# Nanobody design against a Pseudomonas DUF218 protein

A glutamate on one of the target's helices is the most distinctive residue of this site, offering a negative charge beside nonpolar side chains and a loop with accessible backbone. The target is a DUF218 domain-containing protein from Pseudomonas, possibly a single domain of it, and the binder is a 113-residue nanobody.

Target sequence: MHSDSVTALVTQLFGADVLVPVDALIIMGSPHHIDEIAQAANIIIQITKPRVIIPSGYQGEAEALAHACIKRGAPAERFVLEQQARHTEENVRYSLALVNNLPGKQRVGYVCKNYASLRCRLTFERYRNGHECYGFTVNLFEEALEDFQRNPLFKQKLAGELKKVLNYSARGWIAPIPPNAAYTRADIEQLYGALAASQETLPIALR

Starting nanobody: EVQLVESGGGVVQPGGSLRLSCVASRIDVRNYQMAWYRQTPGNQRDWLATIFPLGLIVYADSVKGRFTVSRDNAKNTVYLQMNSLRPEDTALYYCRDKLRGYWGQGTLVTVSS

Backbone model:
């Protein structure tokens, strides 16, 4: 697989949606990088103007995200926390359960790390329940997504995410790739093979 | 079936203080997102403050520095301490369980000389 084709497919698979107005914004929890996530989320909040903002994650992650966003000027009144989710599937399912209490079809934005965006998108598609879902991303690396090949850790994160998508898709834990997508499962398998072959070995504790 | 009952409203002179109580049933207030609102006739309810489960408290700019939220787990109660009251604070005051959207019935505060 050509290096230019690898970069083009990664940017297509892990790219963010255009920022559009939404009714609700879900902020995916993380034990790390709370301030970086909140900074990006505040920009997204200002542009997309959600009526409700749902930080999601257990062990104080949701409240820490809410605090970091509000401290940066996010509208405190709009925050409702999802505090039970321990992983992405629960983040999506529990946060959409809160959205499902709103009348009618909603436009739902979500904020996730760019290297996790493919898995997040397929998880949202599985549970969206007629809502329109829009993926927005945070970049935690110095390199842009298009330049990921310059950073071995960024490449390793993307390879790990592709492996998760292949495994979770096979088990039915996430939605399949849409039939009208510009890429296939085989493209993902080839991309994983290309990234894994070039991957530096890191100790598991550092990954 | 969360039930919220506000109390502690009354008539007070400008510059005075009141403490409102919100007693909750069927939930532990420590584990929920509880908020205070107020409403004047003909207007929508205005958000005043929220207390989050791990103790983060946030206030609307209009009441910051004058109003304080607290909770008493033993009494399953959230409080709104209102100091330096002004005529424009005259309103019906509500507490709310933000997660489930339940409202109390409200308690009236009148600030008048």

All structures and outcomes here are computed predictions, not laboratory measurements. Numbering runs sequentially along each chain and follows no antibody scheme.

Initially, the nanobody's CDR2 loop meets the target's Glu63, His67 and Ile70, while CDR1 and CDR3 reach the stretch from Glu77 to Leu81. Framework Trp47 rests on the target's Ala76 and Glu77. Each candidate carries mutations in the nanobody and is compared with the parent sequence, the best design so far.

## 1. Leucine 54 to serine, leucine 56 to methionine

Both CDR2 leucines lie against the target's Glu63 and hydrogen-bond to it through their backbones, and Leu56 also touches the target's His67. Predicted binding is about unchanged, so the parent sequence stays.

Ser54 trades packing for an additional hydrogen bond to Glu63. Met56 keeps only His67, and the nanobody's Gly55 loses its bond to the glutamate. Gains and losses may cancel.

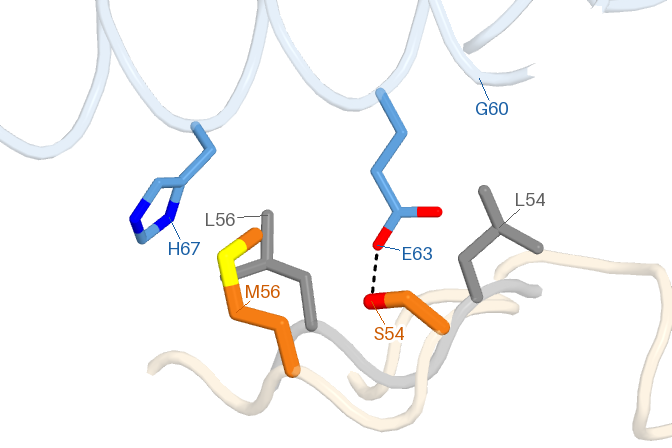
Leucine 54 to serine and leucine 56 to methionine near the target's Glu63 and His67, with old side chains gray, new ones orange and target residues blue. Throughout, dashed lines are the polar contacts of just the one model drawn; the text follows the consensus of the predictions, so the two can differ.

## 2. Phenylalanine 52 to methionine

Phe52, in CDR2, sits against the target's Glu63 and Leu81. The candidate is a poorer predicted binder and is dropped.

Methionine reaches the same residues, while the nanobody's Gln33 gives up packing on the target's Val80 and Leu81 and gains a bond to the Phe79 backbone. A flexible chain may fill this space less well than a ring in this sequence.

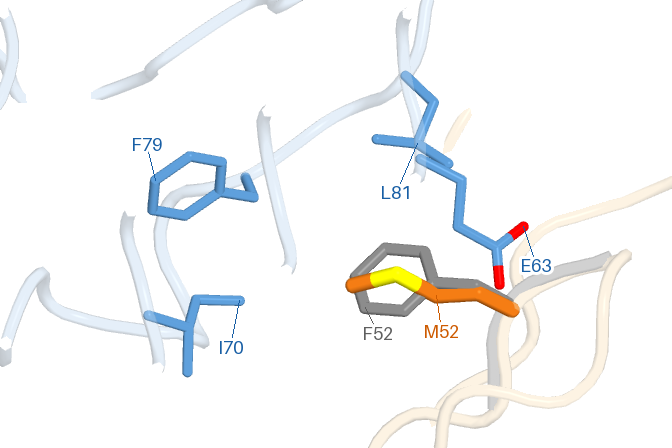
Phenylalanine 52 to methionine among the target's Glu63, Ile70 and Leu81.

## 3. Lysine 98 to methionine, leucine 99 to glutamine

In CDR3, Lys98 hydrogen-bonds to the target backbone at Glu77 and Phe79, and Leu99 touches the target's Leu98. This candidate is predicted to bind more tightly and becomes the parent sequence.

Both new residues only graze the target. Elsewhere, Phe52 gains the target's Ile70, Leu56 stops packing on Glu63, and Gln33 exchanges its packing for a bond to the Phe79 backbone. The interface may settle more comfortably, but neither mutation can be credited alone.

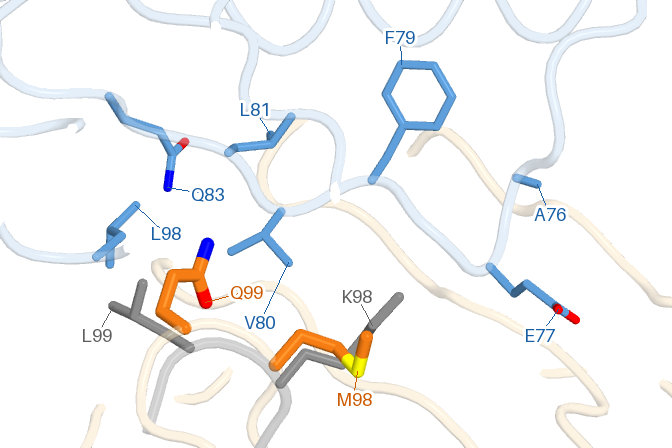
Lysine 98 to methionine and leucine 99 to glutamine beside the target's Glu77, Phe79, Val80 and Leu98.

## 4. Phenylalanine 52 to valine, proline 53 to lysine

Phe52 now spans the target's Glu63, Ile70 and Leu81, and neighboring Pro53 touches the target's Gln83. Predicted binding is much weaker, and the pair is discarded.

No reliable complex emerges. Valine may be too short for the patch, and removing proline may loosen CDR2.

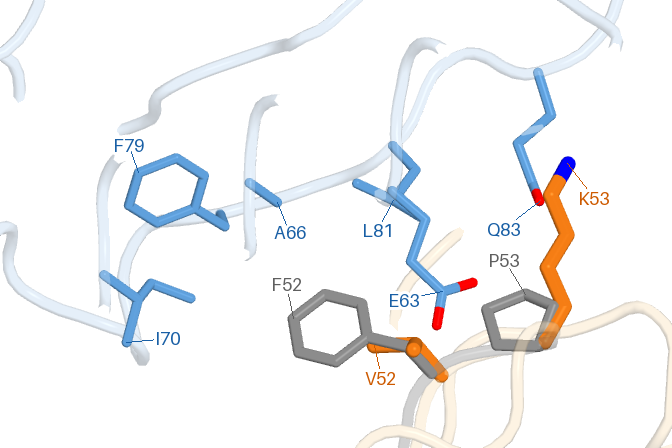
Phenylalanine 52 to valine and proline 53 to lysine, overlaid on the parent's pose near the target's Ile70, Leu81 and Gln83.

## 5. Phenylalanine 52 to glutamine, leucine 56 to isoleucine

Phe52 covers the target's Ile70 and Leu81, while Leu56 leans on His67 and bonds to Glu63 through its backbone. The result is a far poorer predicted binder and is not kept.

Its placement is uncertain. Either a polar amide on a nonpolar patch or a side chain branching close to the CDR2 backbone could be responsible.

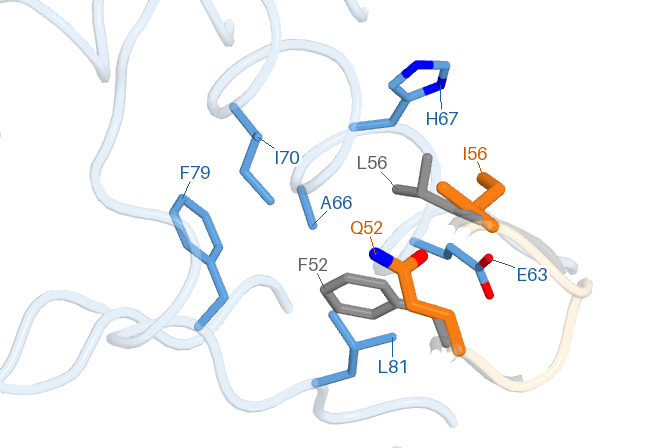
Phenylalanine 52 to glutamine and leucine 56 to isoleucine, overlaid on the parent's pose by the target's Glu63, His67 and Ile70.

## 6. Glutamine 33 to threonine, leucine 54 to phenylalanine

Gln33, in CDR1, hydrogen-bonds to the target backbone at Phe79 and Leu81, and Leu54 contacts the target's Glu63. With both replaced, the nanobody is predicted to bind much more weakly, so the parent sequence stands.

There is no dependable structure to inspect. Threonine probably cannot reach both backbone groups, though the new ring may also interfere.

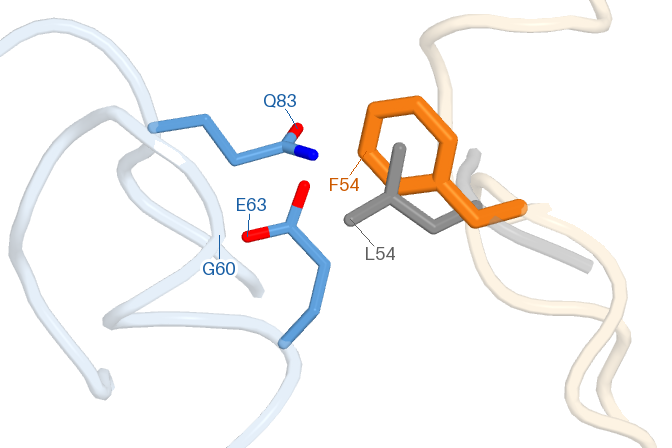
Leucine 54 to phenylalanine near the target's Gly60, Glu63 and Gln83.

## 7. Phenylalanine 52 to methionine

This mutation returns with the altered CDR3 in place, where Phe52 touches the target's Glu63, Ile70 and Leu81. Predicted binding stays about level, and phenylalanine is retained.

Met52 exchanges Ile70 for the target's Ala66, and Leu56 regains its packing on Glu63. These contacts may compensate. Set beside candidate 2, this suggests that a mutation's cost depends on the surrounding sequence.

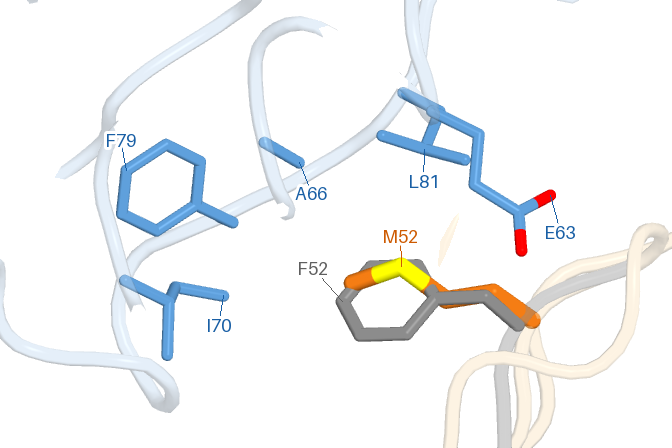
Phenylalanine 52 to methionine beside the target's Glu63, Ala66, Ile70 and Leu81.

## 8. Phenylalanine 52 to tyrosine

The mutation adds a hydroxyl to the ring lying on the target's Glu63, Ile70 and Leu81. It makes a much poorer predicted binder and is rejected.

Tyr52 keeps Glu63 and Leu81 but loses Ile70, and Gly55 no longer bonds to the glutamate. The hydroxyl probably fits badly on this largely nonpolar surface and displaces the loop.

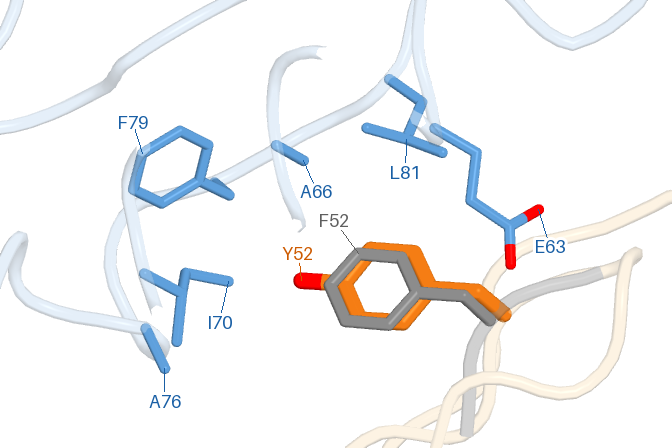
Phenylalanine 52 to tyrosine among the target's Glu63, Ile70, Phe79 and Leu81.

## 9. Proline 53 to leucine

Pro53 rests against the target's Gln83. The leucine variant is predicted to bind more weakly, so proline stays.

Leu53 still touches Gln83, and Leu56 adds packing on Glu63, so the contacts do not explain the decline. Proline's restraint on the backbone may help shape CDR2.

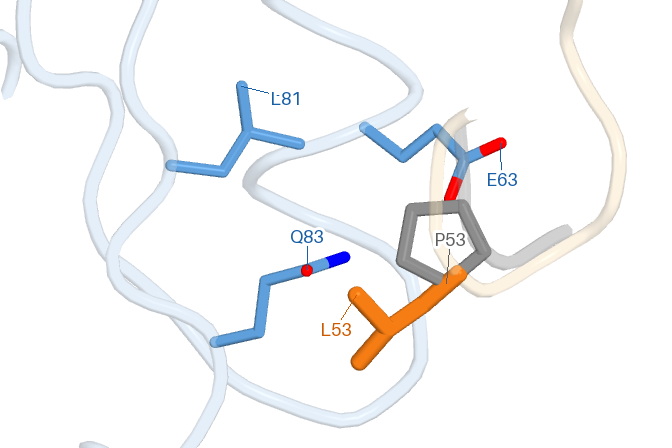
Proline 53 to leucine near the target's Glu63, Leu81 and Gln83.

## 10. Glycine 55 to aspartate

Gly55 makes one of the CDR2 backbone hydrogen bonds to the target's Glu63. Predicted binding falls sharply, and the mutation is dropped.

The nanobody has no well-defined position on the target. Aspartate likely repels the glutamate, and the turn may also need backbone angles that glycine adopts most easily.

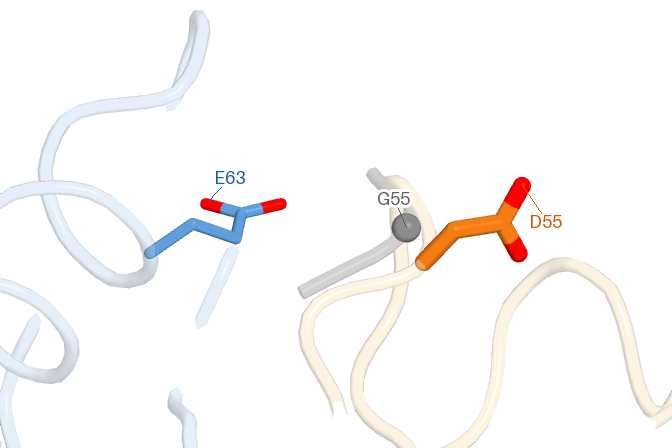
Glycine 55 to aspartate beside the target's Glu63.

## 11. Proline 53 to tyrosine, leucine 56 to serine

Pro53 touches the target's Gln83, and the Leu56 side chain meets the target's His67. The candidate is a far poorer predicted binder, leaving the parent sequence in place.

The modelled complex is unreliable. Serine offers little surface to the histidine, and losing proline may compound the problem.

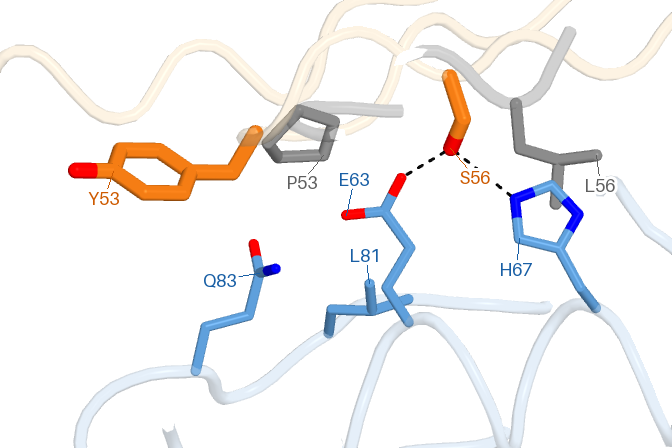
Proline 53 to tyrosine and leucine 56 to serine near the target's Glu63, His67 and Gln83.

## 12. Asparagine 31 to tyrosine, glutamine 33 to tyrosine

In CDR1, Asn31 only brushes the target's Gln83, while Gln33 bonds to the Phe79 and Leu81 backbone. This pair is predicted to bind far more weakly and is set aside.

No convincing arrangement is found. Tyrosine is unlikely to reproduce glutamine's paired bonds, and two large rings may crowd the target loop.

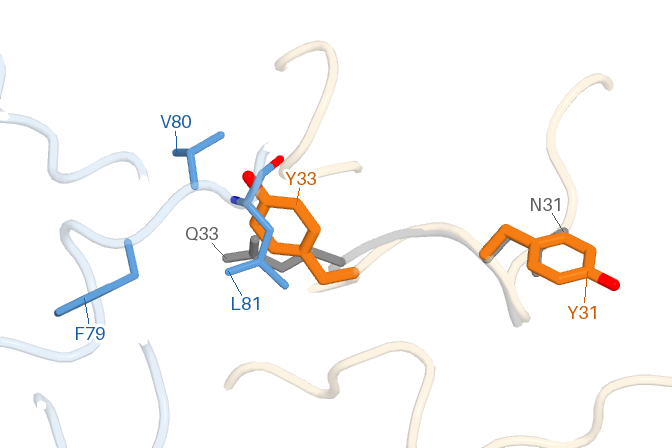
Asparagine 31 to tyrosine and glutamine 33 to tyrosine, overlaid on the parent's pose at the target's Phe79, Val80 and Leu81.

## 13. Proline 53 to aspartate, leucine 56 to threonine

The side chains being replaced contact the target's Gln83 and His67, respectively. A much poorer predicted binder results, and neither mutation is kept.

The docking is too uncertain to interpret. Aspartate brings negative charge toward the target's Glu63, and threonine is short and branched, so either could hurt.

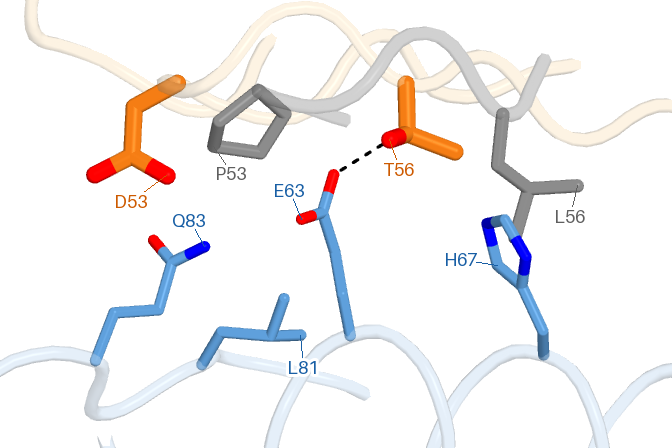
Proline 53 to aspartate and leucine 56 to threonine around the target's Glu63, His67 and Gln83.

## 14. Leucine 56 to valine

Leu56 combines packing on the target's His67 with a backbone bond to Glu63. With valine, the nanobody is predicted to bind much more weakly, and the parent sequence is unchanged.

Val56 still touches His67, but the hydrogen bond disappears. Because methionine also lost that bond in candidate 1 at little overall cost, valine's short reach and early branching probably matter too.

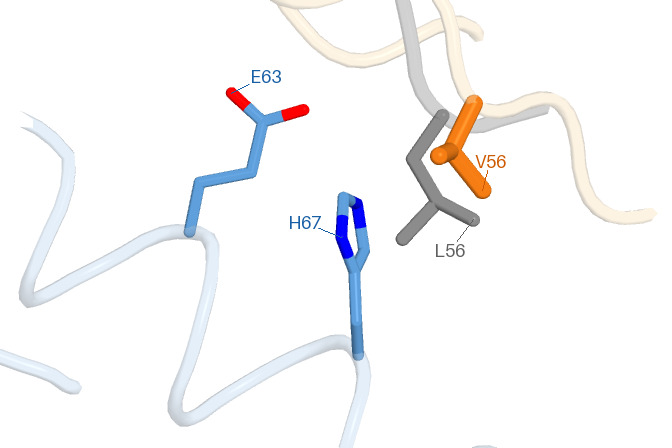
Leucine 56 to valine beside the target's Glu63 and His67.

## 15. Leucine 54 to asparagine, methionine 98 to leucine

Leu54 lies on the target's Glu63 and bonds to it through the backbone, while Met98 skims the target's Glu77, Phe79 and Val80. Predicted binding is far weaker, so the candidate is discarded.

Without a trustworthy structure, the cause is unclear. Polarity at position 54 is an incomplete explanation, since serine was tolerated there in candidate 1.

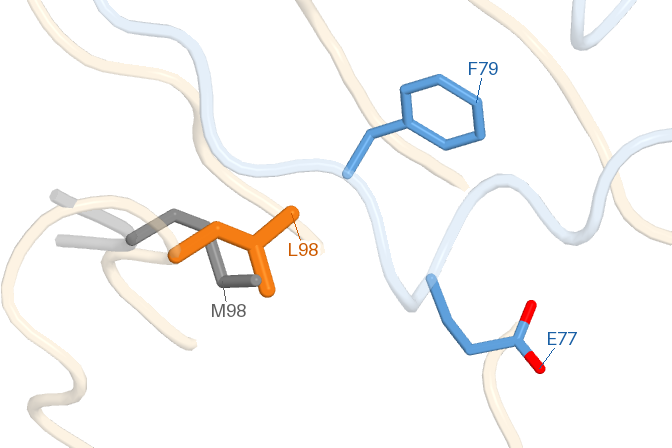
Methionine 98 to leucine near the target's Glu77 and Phe79.

## 16. Leucine 56 to phenylalanine

Leu56 contacts the target helix at His67 and, through its backbone, at Glu63. The candidate is a better predicted binder and becomes the parent sequence.

Phe56 preserves both interactions and extends to the target's Ile70. Phe52 also gains Ala66, although Pro53 leaves Gln83. The larger ring probably covers more of the helix without disturbing the bonds to the glutamate.

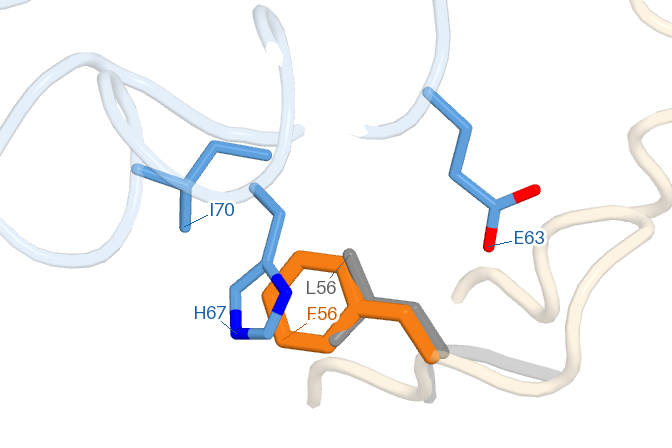
Leucine 56 to phenylalanine against the target's Glu63, His67 and Ile70.

## 17. Valine 58 to alanine, arginine 100 to glutamine

Val58, in CDR2, touches the target's Ala76, whereas Arg100, in CDR3, has no consistent target contact. Together the mutations are predicted to tighten binding, and both enter the parent sequence.

Ala58 only grazes Ala76, Gln100 has no steady partner, and Phe52 loses Ala66. The contacts do not account for the gain, and the two effects cannot be separated.

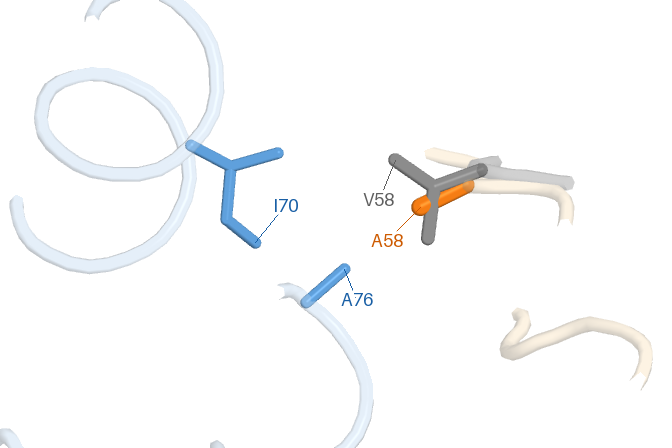
Valine 58 to alanine near the target's Ile70 and Ala76.

## 18. Glutamine 33 to valine

Gln33 bridges the target backbone at Phe79 and Leu81. The valine variant is a much poorer predicted binder and is not adopted.

It yields no credible complex. Valine's side chain cannot hydrogen-bond, and this lone mutation supports the idea that losing glutamine also harmed candidates 6 and 12.

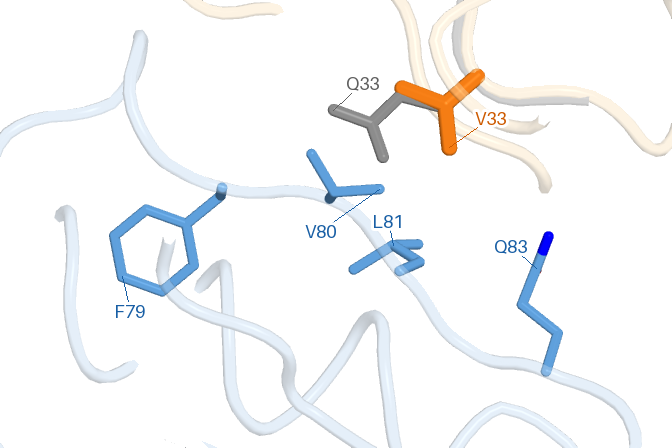
Glutamine 33 to valine, overlaid on the parent's pose by the target's Phe79, Val80 and Leu81.

## The resulting design

Candidate 17 is the best overall, a far better predicted binder than the start, with a confidently modelled interface. It carries Phe56, Ala58, Met98, Gln99 and Gln100. In this complex, the nanobody's Asn31 backbone bonds to the target's Gln83, Pro53 rests on Leu81, and Gln99 bonds to the Leu81 backbone.

Final sequence: EVQLVESGGGVVQPGGSLRLSCVASRIDVRNYQMAWYRQTPGNQRDWLATIFPLGFIAYADSVKGRFTVSRDNAKNTVYLQMNSLRPEDTALYYCRDMQQGYWGQGTLVTVSS

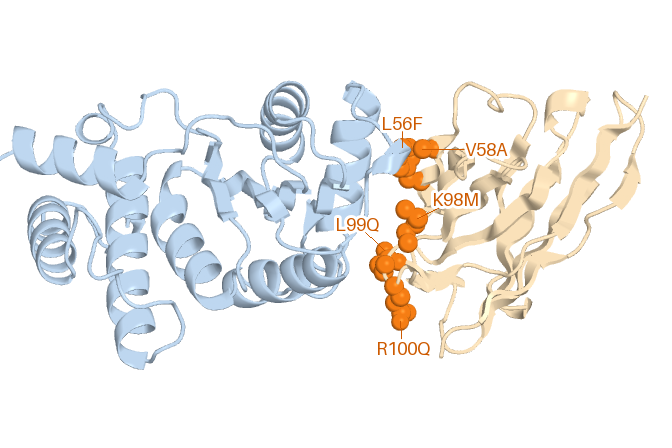
The whole final complex, with the target pale blue, the nanobody pale orange and side chains that differ from the start as orange spheres.

## What this target wants from a binder

The predictions favor a CDR2 loop whose backbone at positions 54 to 56 bonds to the target's Glu63, with proline at 53 and glycine at 55. They also favor large nonpolar side chains: phenylalanine at 52 over the target's Ile70 and Leu81, and phenylalanine at 56 over His67 and Ile70. Methionine at 52 is tolerated only in some contexts.

Along the target loop, the preferred residue is glutamine at nanobody position 33, whose amide reaches the Phe79 and Leu81 backbone. Trp47 remains against the target's Ala76 and Glu77 but is never varied. The mutations at 98 and 99, and at 58 and 100, are supported only as pairs.

The predictions argue against negative charge beside the target's Glu63, tyrosine at 52, short or beta-branched side chains at 56, and replacing Pro53 or Gln33.